Scientist: The target is an anti-sigma factor antagonist from Eubacteriales. Its site is mostly helical, with nonpolar patches bordered by lysines and arginines, and the binder is a 78-residue minibinder.

The target sequence: MQIQTAKKQKTLRLKGEIDHHTAEALRRKMDKLIGDEQPDRLILDFSEVNLMDSSGIGLILGRYKKLKKNGAELCVTNLNRQIDKVFRLAGLYQIIKKVK

The starting binder: SALERFGLSPEEVRLASATLAVYIDQIGPRRAAELSLEELMAELRDVAEEEGYDADEDEWRFFRANAREFVRRALARQ

Computed backbone of the complex, before any changes:
């Protein structure tokens, strides 16, 4: 028998600046998506993100933990050079996969 | 090793370390340095609650054991 359960993957495109002014609204949007869709893999698409600070990192780590508790994974894609540097300096790539 | 001291795998230590560093930055390193350890731990619990970060007791022990060192690291970056 070759029937296999397909993994549910969702992509959320992030936009603008992710900082202490915007993080709570984004957190609520991500939490609603995770609760409603219950994905096996959530991909955060940074193609339209220009800036992220420690509030953004905290948001991402919290969602990583929430997904991991349910056996799901968090991935990121399309990071510009500045955001990529934030991820590297914070050590996030040791925990969160960058996908193409 | 962190497994012997805290029951945390290397991946779990990396997550706990990144989380603690970020939370101290959010509290503010100068403010965090002025808090007693118990006050700092209360602030870390408040941040974790707000972020929806459900840390287990092993992670809390890690945070407690390392909080002062991470505050020092954050101050050195200023």

Colleague: Every structure and binding outcome here is a computed prediction, with nothing measured. Each mutant is compared with the template, the best design so far.

Scientist: Binder D54, in a loop, forms a salt bridge with target K69, and binder E59, in helix 5, forms one with target K65. Should D54->E + E59->L bind worse than the template?

Colleague: Yes, it is predicted to be far worse, and no reliable bound arrangement emerges. Losing the negative charge facing target K65 is a plausible cause, though the substitutions cannot be separated.

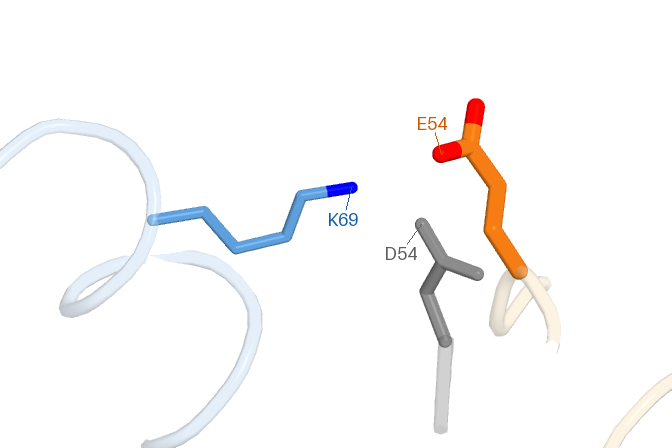
Binder D54->E is laid onto the template's pose beside target K69, with the old side chain gray, the new one orange and the target blue. Throughout, dashed lines are the polar contacts of just the one model drawn; the text follows the consensus of the predictions, so the two can differ.

Scientist: Binder L15, in helix 2, rests against target Y64 and I95. In helix 4, the backbone of binder E50 hydrogen-bonds to target R27. Would L15->S + E50->L hold on more firmly?

Colleague: No, less firmly, by prediction. The backbone bond survives, but binder S15 packs only against target Y64. A small polar serine probably covers this nonpolar patch less well than leucine.

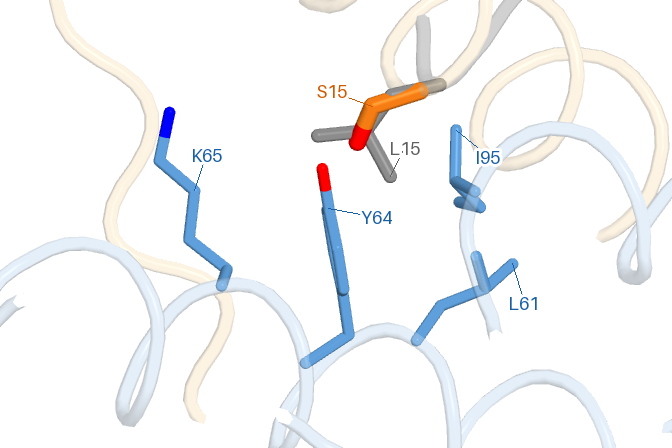
Binder L15->S is shown with target L61, Y64, K65 and I95.

Scientist: What is expected of E50->K + D54->Q, at the binder positions with the backbone bond to target R27 and the salt bridge to target K69?

Colleague: Probably diminished binding. The backbone bond stays, while the salt bridge becomes a hydrogen bond. Both substitutions remove negative charge, and lysine adds positive charge, which likely suits this basic site poorly.

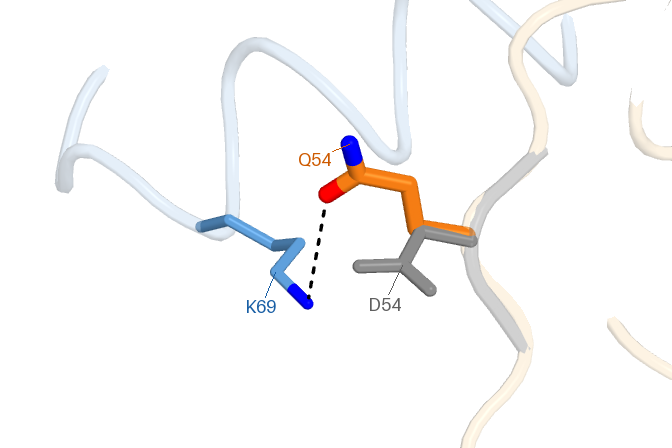
Binder D54->Q appears beside target K69.

Scientist: Binder A18, in helix 2, touches target L61. Binder E51, in helix 4, hydrogen-bonds to the backbone of target L59, and through its own backbone to target R63. Should A18->L + E51->F bind worse?

Colleague: No, it is predicted to bind better and becomes the template. Binder L18 reaches target L61, G91 and I95. Binder F51 gives up the bond to target L59, keeps the one to R63 and lies against S55 and G58. More buried nonpolar surface probably helps, though neither substitution can be credited alone.

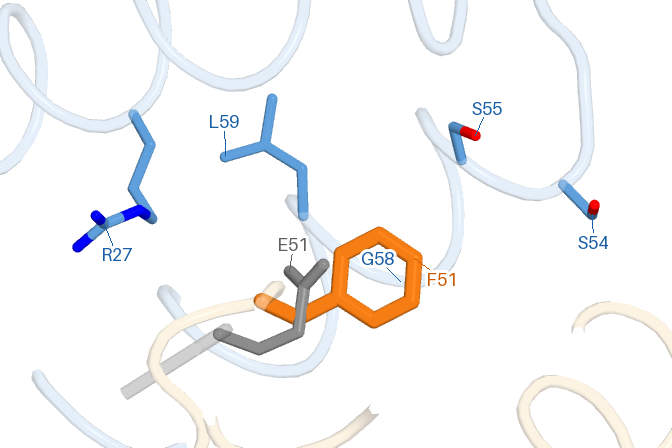
Binder E51->F is shown with target R27, S54, S55, G58 and L59.

Scientist: In this template, binder R14 in helix 2 contacts target Q94, while binder E50 only grazes target E24 and R27. Would R14->I + E50->F grip more firmly?

Colleague: Yes, far more firmly in the prediction, so both substitutions join the template. Binder I14 sits against target Q94 and I95, and binder F50 meets target H20 while its backbone bonds to target R27. Replacing these charged side chains seems to extend the packing at both ends of the site.

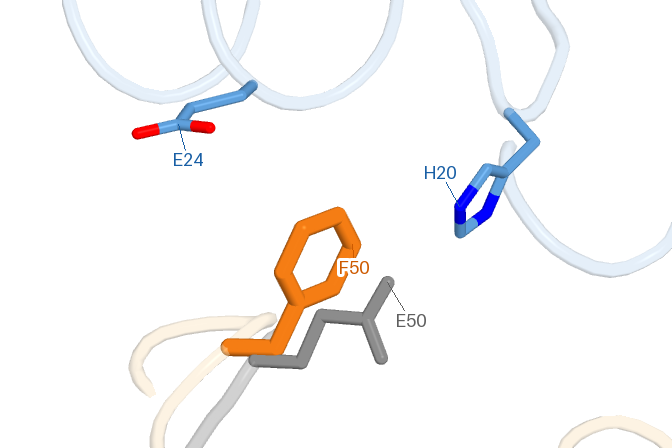
Binder E50->F appears with target H20 and E24.

Scientist: Binder I14 now touches target Q94 and I95, and binder F51 covers target S55, G58 and L59. What is the expected outcome of I14->P + F51->D?

Colleague: Probably much weaker binding. Proline keeps only target Q94, and aspartate only the backbone bond to target R63. Binder E11 also loses its hydrogen bond to target Y64 and salt bridge to target K68. Proline lacks a backbone amide hydrogen, so it may distort helix 2.

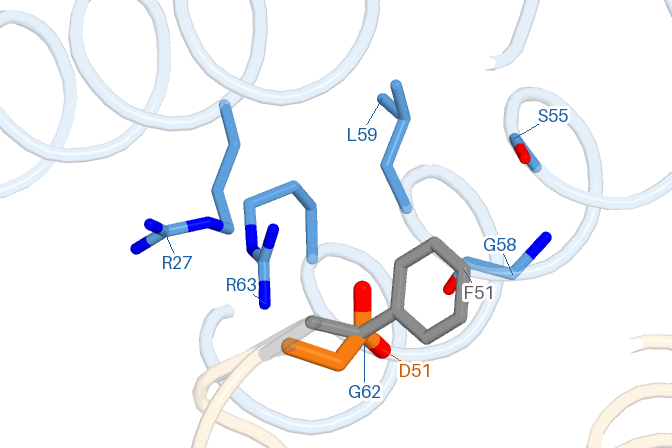
Binder F51->D is shown with target R27, S55, G58, L59, G62 and R63.

Scientist: Binder L18 nestles among target L61, G91, L92 and I95, and binder E59 pairs with target K65. Should L18->I + E59->R bind worse?

Colleague: Yes, far worse by prediction, with no trustworthy pose to inspect. Arginine may repel target K65, and isoleucine, branching close to the backbone, may fit the pocket poorly.

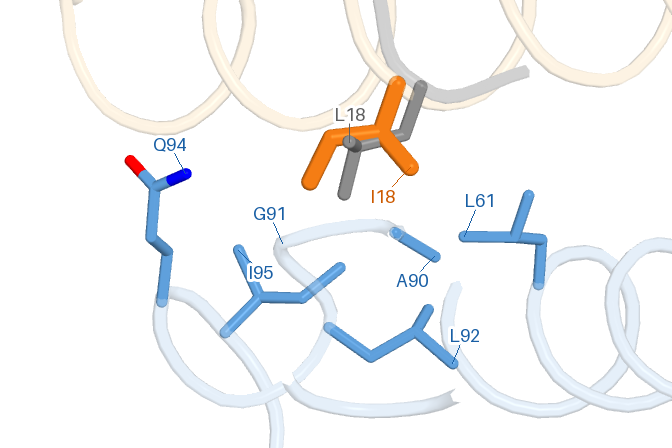
Binder L18->I is drawn with target L61, A90, G91, L92, Q94 and I95.

Scientist: Binder Q26, in helix 2, hydrogen-bonds to target S54 and S55, and binder I14 lies on target Q94 and I95. Would I14->P + Q26->M hold more firmly?

Colleague: No, the modelled hold is far weaker. Proline hardly reaches target Q94 and I95, methionine rests on target S54 without hydrogen bonds, and binder E11 again loses its bond to target Y64. Having featured in two large losses, proline is the stronger suspect.

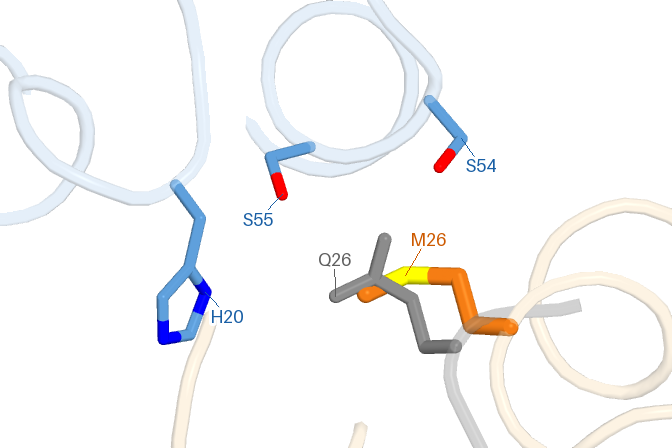
Binder Q26->M appears with target H20, S54 and S55.

Scientist: Binder Y53, in the loop, lies across target L61, G62 and K65, while binder L18 fills the pocket beside target L61. What should we expect from L18->V + Y53->A?

Colleague: Probably a large drop in binding. Valine retains only target L61, and alanine merely brushes target G62 and R63. Shortening both side chains likely leaves the middle of the interface underfilled.

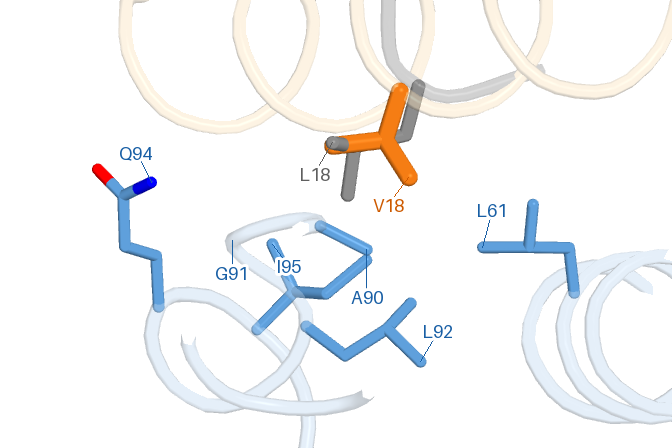
Binder L18->V is shown with target L61, A90, G91, L92, Q94 and I95.

Scientist: Take those same binder residues, both touching target L61. Should L18->F + Y53->M bind worse than the template?

Colleague: Yes, it is predicted to be far worse. Phenylalanine contacts target L61, A90 and L92 but misses G91 and I95, while methionine keeps target L61 and G62 but misses K65. Binder I14 and L15 also lose target I95, suggesting that the bulky ring displaces helix 2, although the loop substitution may contribute.

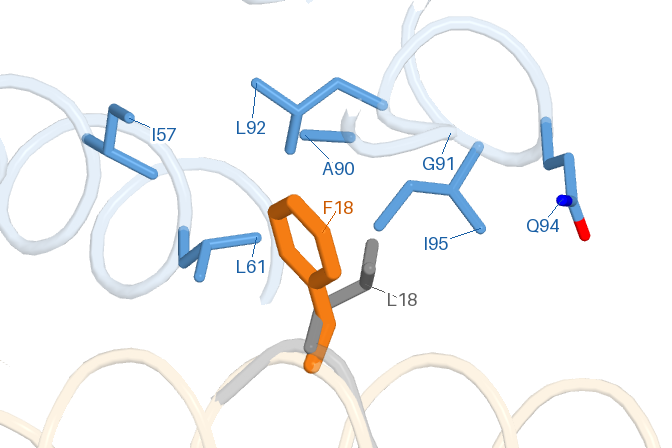
Binder L18->F is drawn with target I57, L61, A90, G91, L92, Q94 and I95.

Scientist: Binder D25, in helix 2, scarcely meets target S54, and binder F51 covers target S55, G58 and L59. Would D25->T + F51->Y bind more firmly?

Colleague: No, about as firmly as before in the prediction, so the template stays. Threonine remains peripheral, and tyrosine reproduces the phenylalanine contacts, apparently with room for its hydroxyl.

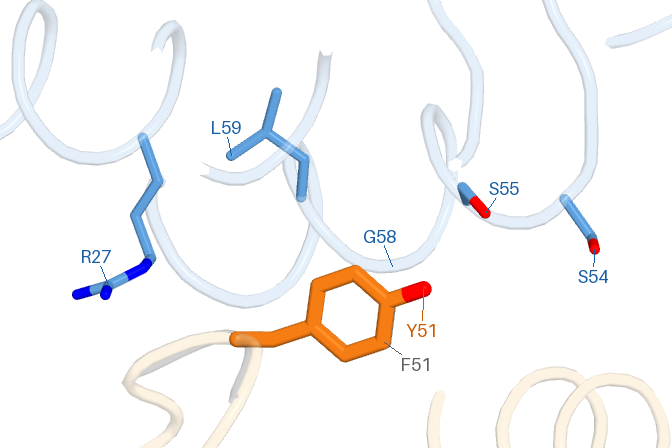
Binder F51->Y appears with target R27, S54, S55, G58 and L59.

Scientist: Binder T19, in helix 2, just skims target L61, whereas binder Y53 spans target L61, G62 and K65. What is expected of T19->Y + Y53->V?

Colleague: Probably greatly diminished binding. Binder Y19 takes over that patch and hydrogen-bonds to the backbone of target L61, while valine makes little contact. However, binder I14 and L15 lose target I95, and binder L15 also loses target L61. A ring supplied from the helix may disturb its neighbours' packing.

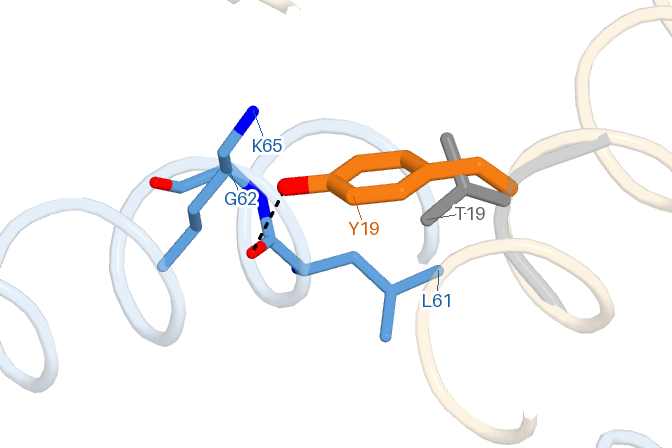
Binder T19->Y is shown with target L61, G62 and K65.

Scientist: With binder I14 against target Q94 and I95, and binder F51 against target S55, G58 and L59, should I14->Y + F51->K bind worse?

Colleague: Yes, predicted binding is far worse. Tyrosine keeps both contacts and hydrogen-bonds to target Q94 and the G91 backbone, while lysine bonds to the backbone of target S55. But the phenylalanine packing disappears, binder L15 loses target I95, and binder L18 loses target G91 and L92. The new bonds apparently cannot repay that, and lysine may also be repelled by nearby target arginines.

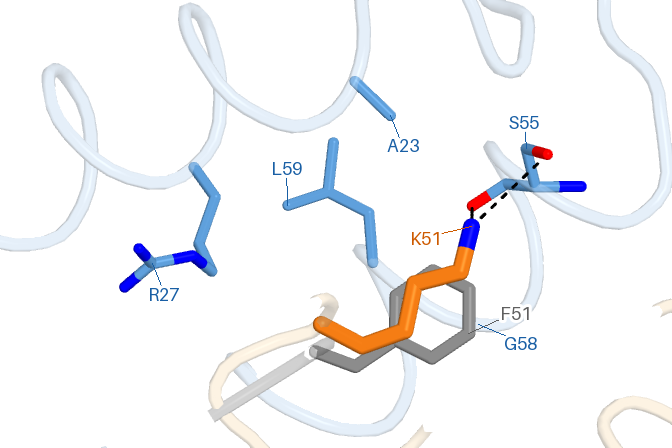
Binder F51->K appears with target A23, R27, S55, G58 and L59.

Scientist: Binder Q26 bonds to target S54 and S55, and binder F51 sits on target S55, G58 and L59. Would Q26->M + F51->Y hold more firmly?

Colleague: No, the computed hold is about the same, and the template stands. Methionine leans on target S54, while tyrosine packs against target S55 and G58 and hydrogen-bonds to that S55. These contacts may offset the lost glutamine bonds, or those bonds may matter little.

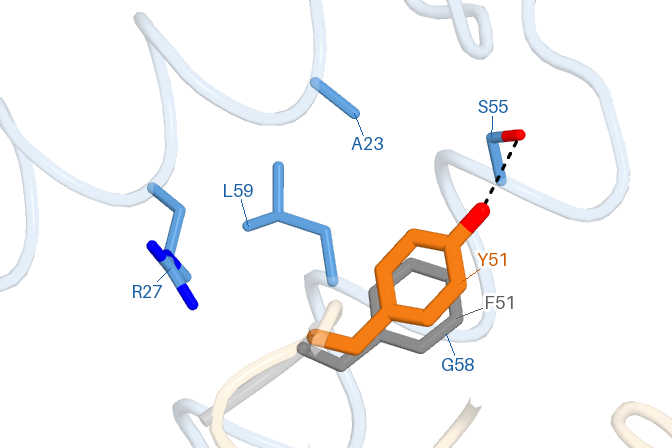
Binder F51->Y is drawn with target A23, R27, S55, G58 and L59.

Scientist: In the binder's loop, the G52 backbone bonds to target R63, and D56 forms a salt bridge with target K65. What is the expected outcome of G52->A + D56->Q?

Colleague: Probably unchanged binding, so neither is kept. Alanine preserves the backbone bond and touches target R27, while glutamine hardly reaches target K65. That bridge may be dispensable because binder E59 pairs with the same lysine.

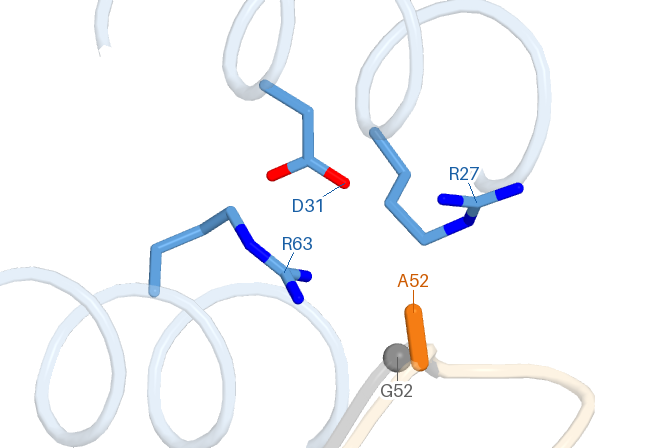
Binder G52->A is shown with target R27, D31 and R63.

Scientist: Binder V22, in helix 2, contacts target I57, and binder F51 covers target S55, G58 and L59. Should V22->A + F51->D bind worse?

Colleague: No, it is predicted to bind about as well, leaving the template in place. Alanine still touches target I57. Aspartate loses the ring's packing but hydrogen-bonds to the backbone of target L59, as the original glutamate does, which may compensate. So the ring looks optional, pointing further toward proline as the trouble in I14->P + F51->D.

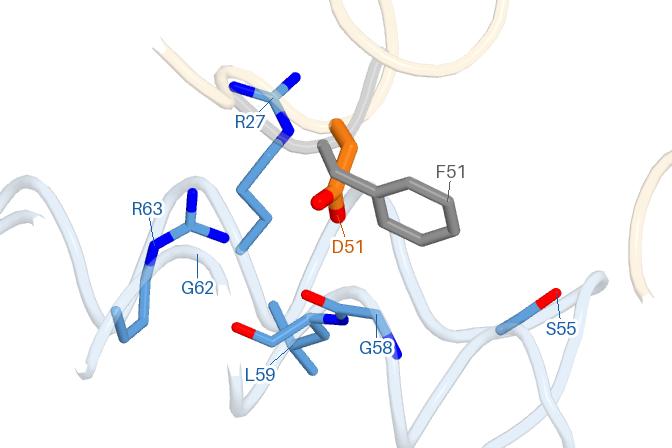
Binder F51->D appears with target R27, S55, G58, L59, G62 and R63.

Scientist: Which design comes out best overall?

Colleague: The one carrying R14->I + A18->L + E50->F + E51->F. It is predicted to bind far better than the start, with a confidently modelled interface.

Its sequence: SALERFGLSPEEVILASLTLAVYIDQIGPRRAAELSLEELMAELRDVAEFFGYDADEDEWRFFRANAREFVRRALARQ

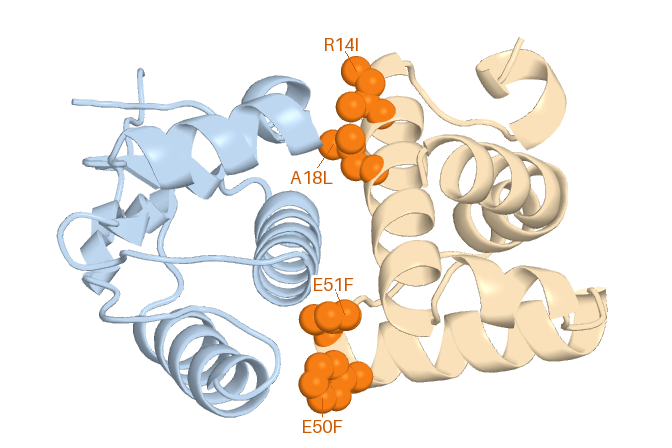
The whole final complex shows the target in pale blue and the binder in pale orange, with side chains that differ from the start as orange spheres.

Scientist: What does this target want from a binder, then?

Colleague: The substitutions come in pairs, so individual roles are inferences. The predictions favor medium-sized aliphatic side chains along binder helix 2, with I14, L15 and L18 covering the patch around target L61 and I95. They also favor binder F50 against target H20, and binder Y53 across target L61, G62 and K65. Around that packing, they favor keeping binder acids D54 and E59 opposite target K69 and K65.

Binder position 51 is more permissive: its backbone bonds to target R63, and phenylalanine, tyrosine or aspartate can serve, depending on the accompanying substitution. Binder positions 22, 25, 26, 52 and 56 also show some tolerance.

The predictions argue against proline in helix 2, added positive charge facing this basic site, shrinking binder L15, reshaping L18 or replacing Y53. Extra hydrogen bonds appear to be a poor trade when they cost helix 2 its nonpolar packing.